Tuning a helical minibinder against an acidic site on a DUF6630 protein

An arginine on a loop stands out among the aspartates and glutamates that dominate this site. The target is a DUF6630 domain-containing protein from Brachybacterium phenoliresistens, possibly just one domain of it, and the binder has 72 residues. All the structures and binding outcomes here are computed, with no experimental measurements behind them.

Target sequence: MTTTSWTDLAQLLSDRPEVATSTALAAEDQAGYFDRNRQPLLDRGIDRADGVTTAIALVDALAETGELAYLDETADAETVAAALGALAPVRESGVDLSSVAELDVRLEPALGAANLLLTEAGLYVLILEEDVDEYPLVVVPTARVSEILEAAGRAGAGIRVPVAPN

Starting binder: SAEYRRIILKLEYARSMYEGKVERLAELRREREENPGGAKAAYVERKIEGTLKNIAIVKDDYARAVRELEAL

That arginine is the target's Arg106, and it pairs with the binder's Asp61. The binder meets the site with two helices, setting Lys10 and Arg64 against the target's Asp104, Lys21 and Arg24 against its Asp133, and Lys47 against its Glu134. Substitutions are always in the binder, and each variant is built on and compared with the baseline, the best design so far.

Changing asparagine 54 to threonine is predicted to put the design behind the baseline. From the second helix, Asn54 hydrogen bonds to the target's Asp72 and Thr74. Threonine still rests against Thr74 but makes neither bond, probably because its hydroxyl cannot reach as far as the amide. The binder's Met17 also loses touch with the target's Arg106. Asparagine stays.

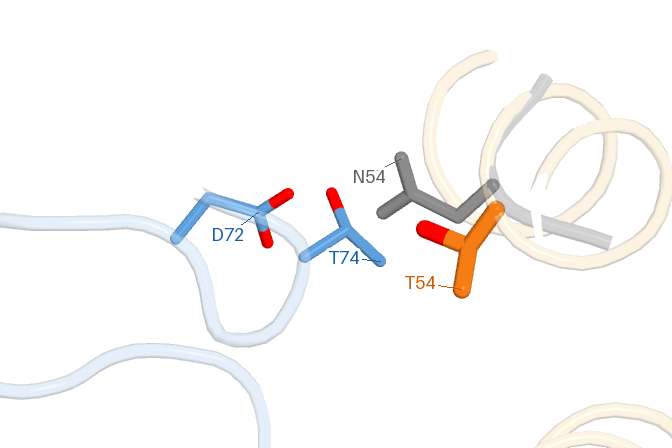
Asparagine 54 to threonine, with the old side chain gray, the new one orange, and the target's Asp72 and Thr74 blue. The close-ups each come from a single predicted structure, whose polar contacts are dashed; some don't hold up in repeat predictions, and the text doesn't count them.

Made together, methionine 17 to glutamate and aspartate 61 to tyrosine loosen predicted binding. Met17, on the first helix, lies against the target's Glu73 and Arg106. Glutamate drops the Glu73 contact and forms a salt bridge to Arg106, while Tyr61, on the second helix, trades its own bridge for packing against the target's Val105 and Arg106. The binder's Asn54 also loses both hydrogen bonds. Either substitution could be responsible, and neither is kept.

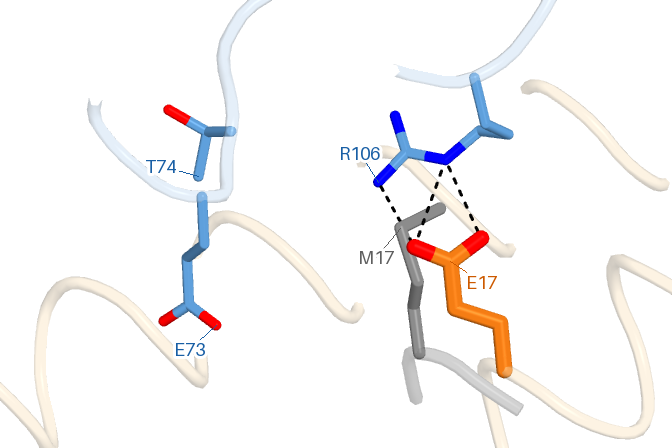
Methionine 17 to glutamate, with the target's Glu73, Thr74 and Arg106.

For tyrosine 43 to leucine with glutamate 68 to asparagine, both on the second helix, the computed call is unfavorable. The Tyr43 ring lies on the target's Arg44 and Gly45, which the smaller leucine only grazes. Asn68 removes a negative charge near the target's Asp104 but finds no lasting contact. The lost packing seems the likelier cost, though the pair cannot be separated, and both are dropped.

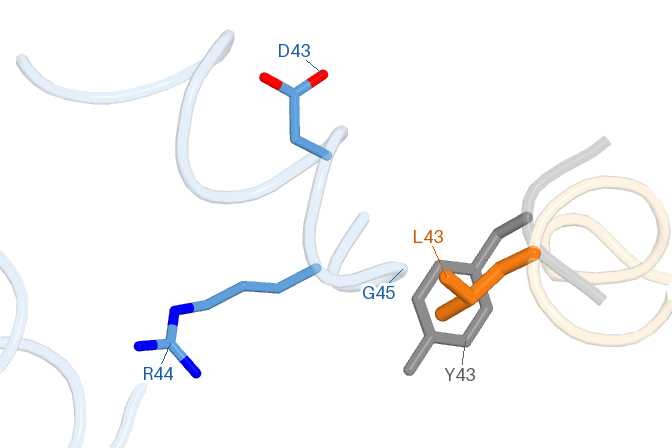
Tyrosine 43 to leucine, with the target's Asp43, Arg44 and Gly45.

A variant with arginine 24 to valine and lysine 40 to aspartate should fall far behind the baseline. Arg24, on the first helix, bridges to the target's Asp133, while Lys40, on the second, hydrogen bonds to the target's Gly45 backbone and touches Asp47. The variant has no reliable bound arrangement to inspect, but removing two positive charges and adding a negative one plausibly suits this acidic surface poorly. Both are discarded.

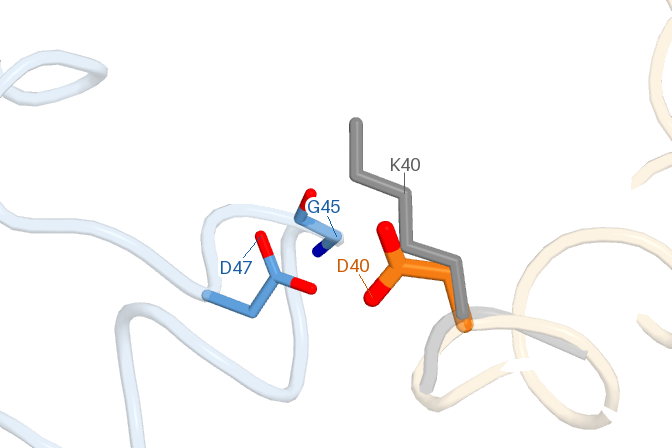
Lysine 40 to aspartate, with the variant laid onto the earlier design's pose beside the target's Gly45 and Asp47.

Asparagine 35 to histidine tightens modelled binding. Neither side chain at this loop position makes steady contact with the target. Elsewhere, the binder's Arg24 gains a bridge to the target's Asp131, and Ala39 replaces Lys40 against the target's Gly45. The effect may be indirect, as the contacts give no clear explanation. His35 joins the baseline.

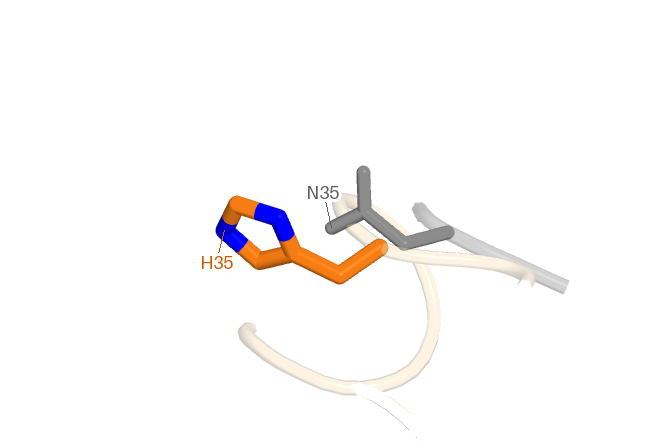
Asparagine 35 to histidine, with no target residue close enough to draw.

With lysine 21 to proline and alanine 39 to valine, the prediction is strongly unfavorable. In this baseline Lys21 bridges from the first helix to the target's Glu73 and Asp133, and Ala39 sits on the second helix against its Gly45 and Asp47. No dependable complex emerges. Proline removes the charge and tends to disrupt helices, while valine may crowd a close approach, so either could be at fault. Neither is retained.

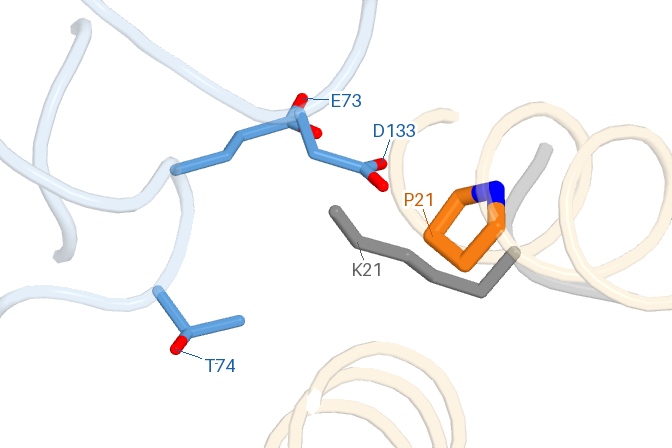
Lysine 21 to proline, with the variant laid onto the earlier design's pose beside the target's Glu73, Thr74 and Asp133.

Glutamate 31 to leucine should come out about level with the baseline. This first-helix position has no lasting target contact before or after, which probably explains why losing a negative charge matters little here. Glutamate remains.

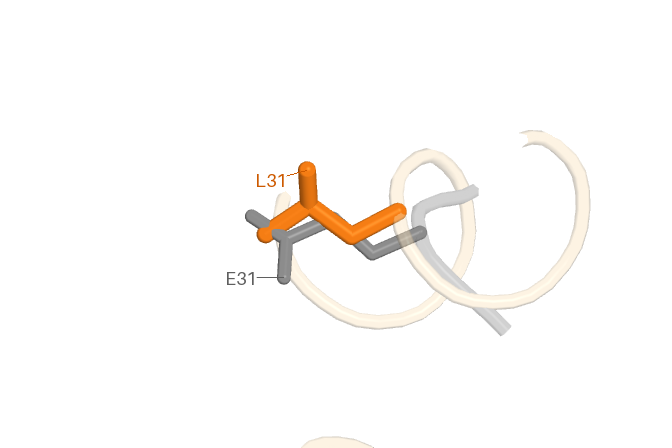
Glutamate 31 to leucine, with no target residue near enough to show.

Built into the baseline, methionine 17 to isoleucine strengthens predicted binding. Methionine touches the target's Glu73 and Arg106, whereas isoleucine here touches only Glu73. The salt bridges also rearrange: the binder's Lys21 moves from the target's Asp133 to Asp72, its Lys47 moves from Glu134 to Asp133, and its Arg24 lets go of Asp131. A compact, branched hydrophobic group may seat the helix better among these charges. Ile17 is carried forward.

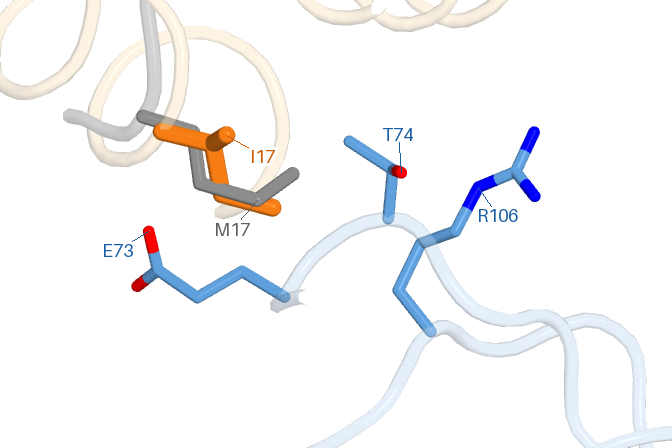
Methionine 17 to isoleucine, with the target's Glu73, Thr74 and Arg106.

For arginine 24 to glutamate, the computed verdict is heavily unfavorable. Arg24 rests on the target's Val132 and pairs with Asp133, and with glutamate there is no trustworthy bound structure. An acid facing an acid is the likely problem. The earlier valine variant also removed this arginine, but this one isolates the position. Arginine stays.

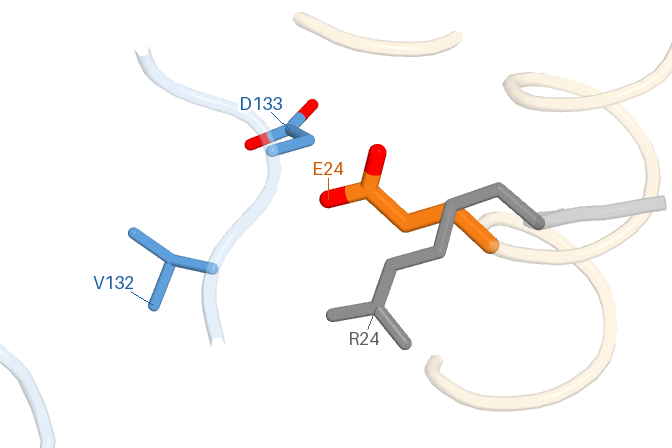
Arginine 24 to glutamate, with the variant's position shown by the target's Val132 and Asp133.

Arginine 64 to lysine is expected to finish roughly even with the baseline. By now Arg64, on the second helix, has no bridge to the target's Asp104 and merely sits near the like charge of Arg106. Lysine makes no steady contact, so easing that repulsion seems to be worth little. The baseline is unchanged.

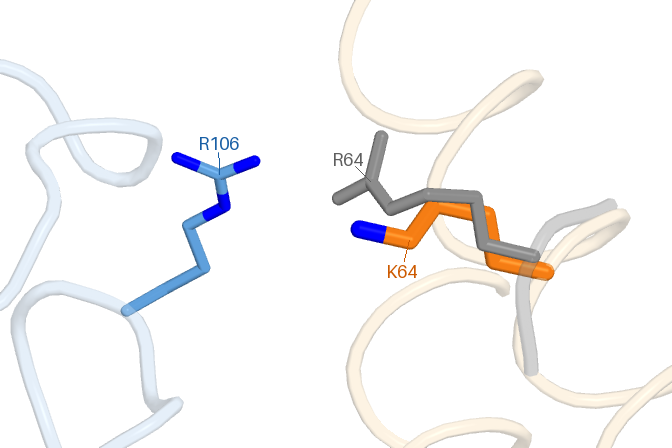
Arginine 64 to lysine, with the target's Arg106.

Tyrosine 18 to arginine largely preserves modelled binding. Neither residue engages the target from this spot on the first helix, although the binder's Lys47 loses its bridge to the target's Asp133. Extra positive charge without a partner apparently adds little, and tyrosine stays.

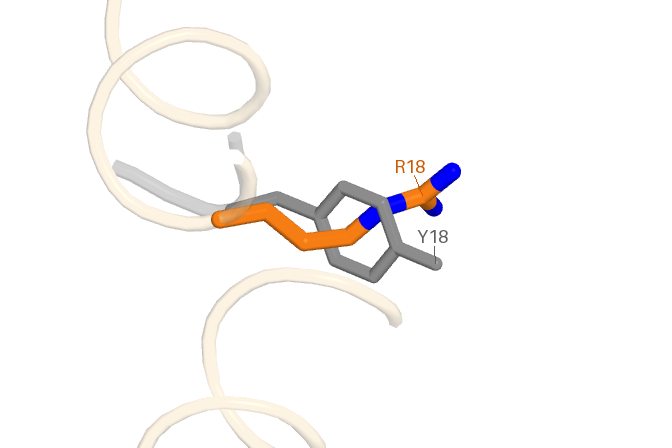
Tyrosine 18 to arginine, with no target residue within drawing range.

The prediction for isoleucine 17 to tyrosine with alanine 39 to methionine is strongly unfavorable. Ile17 sits against the target's Glu73, while Ala39 now just brushes its Leu42, Gly45 and Asp47. The variant yields no reliable complex. Both new side chains are larger, so crowding is plausible, but it cannot be pinned on either position. Both are dropped.

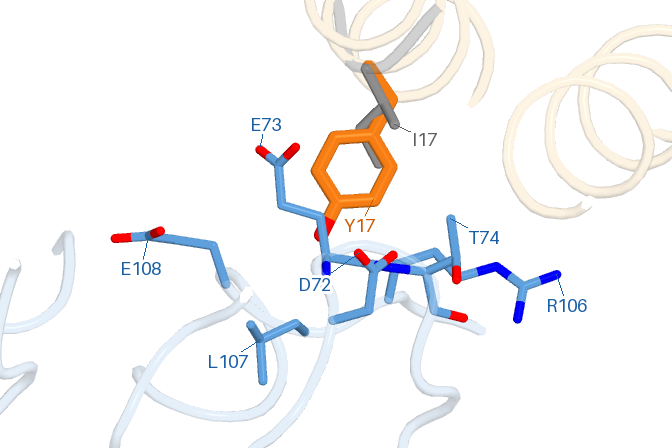
Isoleucine 17 to tyrosine, with the variant laid onto the earlier design's pose among target residues including Glu73, Thr74 and Arg106.

Leucine 9 to serine should land about level with the baseline. Leu9, early in the first helix, touches Asn166 at the very end of the target chain, and serine gives that up. This peripheral contact looks dispensable, but with no gain, leucine remains.

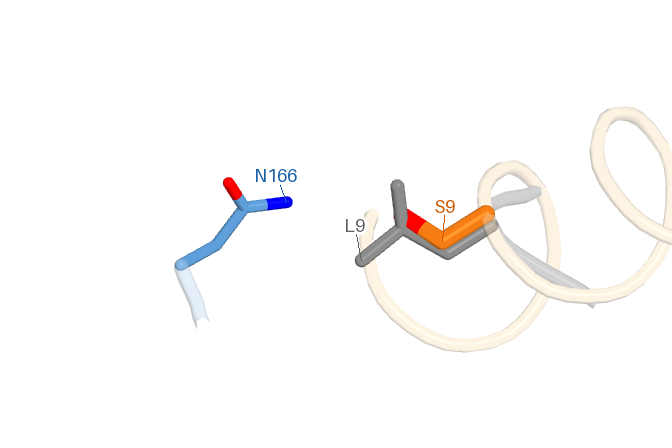
Leucine 9 to serine, with the target's Asn166.

Lysine 10 to arginine leaves predicted binding about the same. Both form a salt bridge from the first helix to the target's Asp104, and arginine adds some packing against it, while the binder's Leu9 slips off the target's Asn166. The charge seems to matter more than which side chain supplies it. Lysine stays.

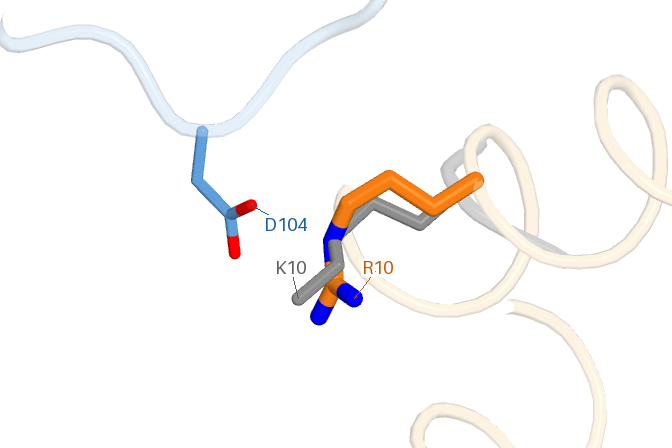
Lysine 10 to arginine, with the target's Asp104.

On isoleucine 17 to glutamine, the computed call is sharply unfavorable. Glutamine hardly reaches the target's Glu73, where isoleucine packs. The binder's Lys21 loses the target's Asp72, while its Arg24 and Lys47 pull away from Asp133 and pair with Asp131 and Glu134, respectively. Since glutamine is close to methionine in size, polarity is a likely culprit, which also fits the glutamate variant. Isoleucine is retained.

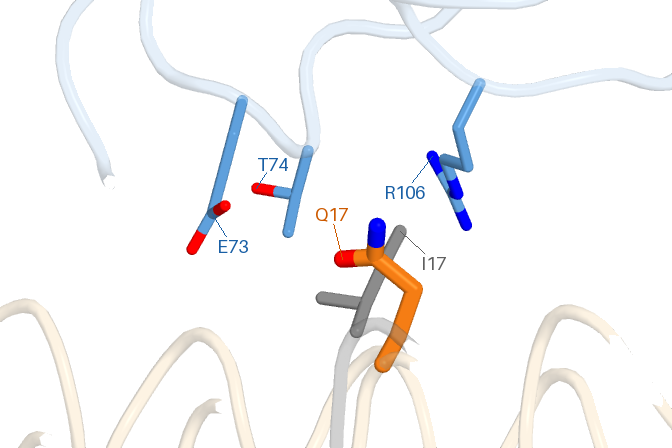
Isoleucine 17 to glutamine, with the target's Glu73, Thr74 and Arg106.

Tyrosine 13 to serine with valine 66 to alanine is predicted to come out ahead of the baseline. Tyr13, on the first helix, lies across the target's Arg106, Glu108 and Pro109 and hydrogen bonds to the Glu108 backbone. Serine keeps none of this, and the binder's Leu9 also leaves the target's Asn166. Position 66, on the second helix, has no steady contact either way. The contacts do not explain the gain, and neither substitution can take the credit alone. Both are kept.

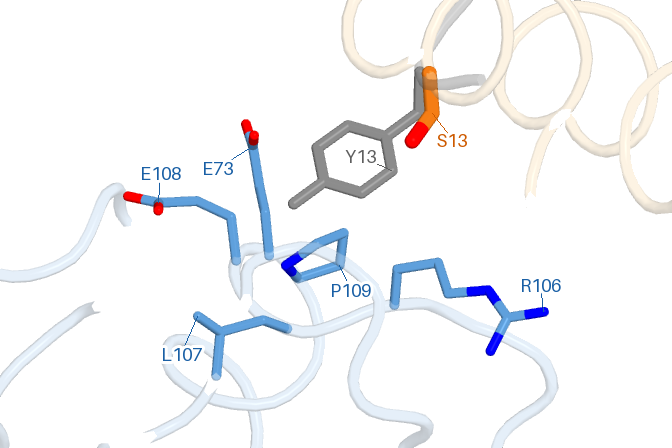
Tyrosine 13 to serine, with the target's Glu73, Arg106, Leu107, Glu108 and Pro109.

The best design therefore carries Ser13, Ile17, His35 and Ala66. It is predicted to bind far better than the starting binder, with a confidently modelled interface.

Final binder: SAEYRRIILKLESARSIYEGKVERLAELRREREEHPGGAKAAYVERKIEGTLKNIAIVKDDYARAARELEAL

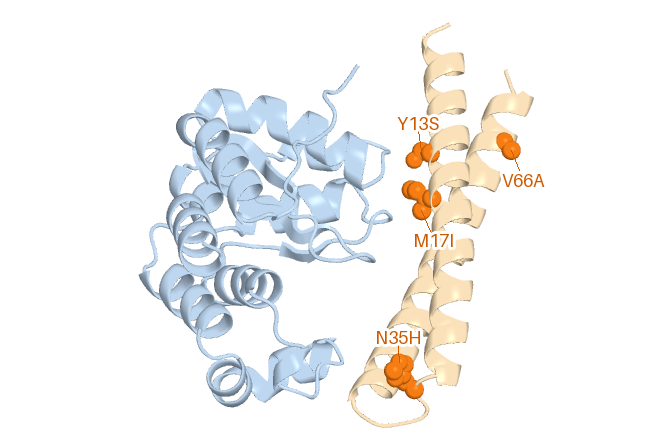
The final complex, with the target pale blue, the binder pale orange, and side chains that differ from the start as orange spheres.

For this target, the predictions favor positive side chains placed directly opposite its acids: binder Arg24 and Lys47 at Asp133, Lys21 at Asp72, and lysine or arginine at position 10 for Asp104. They favor a compact hydrophobic residue at binder position 17, where isoleucine rests on the target's Glu73 and Arg106 in the final model, and an asparagine at 54 to hydrogen bond with its Asp72 and Thr74. The binder's Tyr43 on the target's Arg44 and Gly45, and its Asp61 opposite Arg106, look worth keeping, though, like Lys21, they are changed only in pairs. Its Arg46 adds an untested hydrogen bond to the target's Asp43 backbone.

The predictions weigh most clearly against an acid at binder position 24, glutamine at 17 and threonine at 54. Paired substitutions also suggest caution with proline at 21, an acid at 40, and extra bulk at 17 or 39. Positions 9, 18, 31 and 64 tolerate the changes tried, and the ring at 13 appears unnecessary despite its contacts.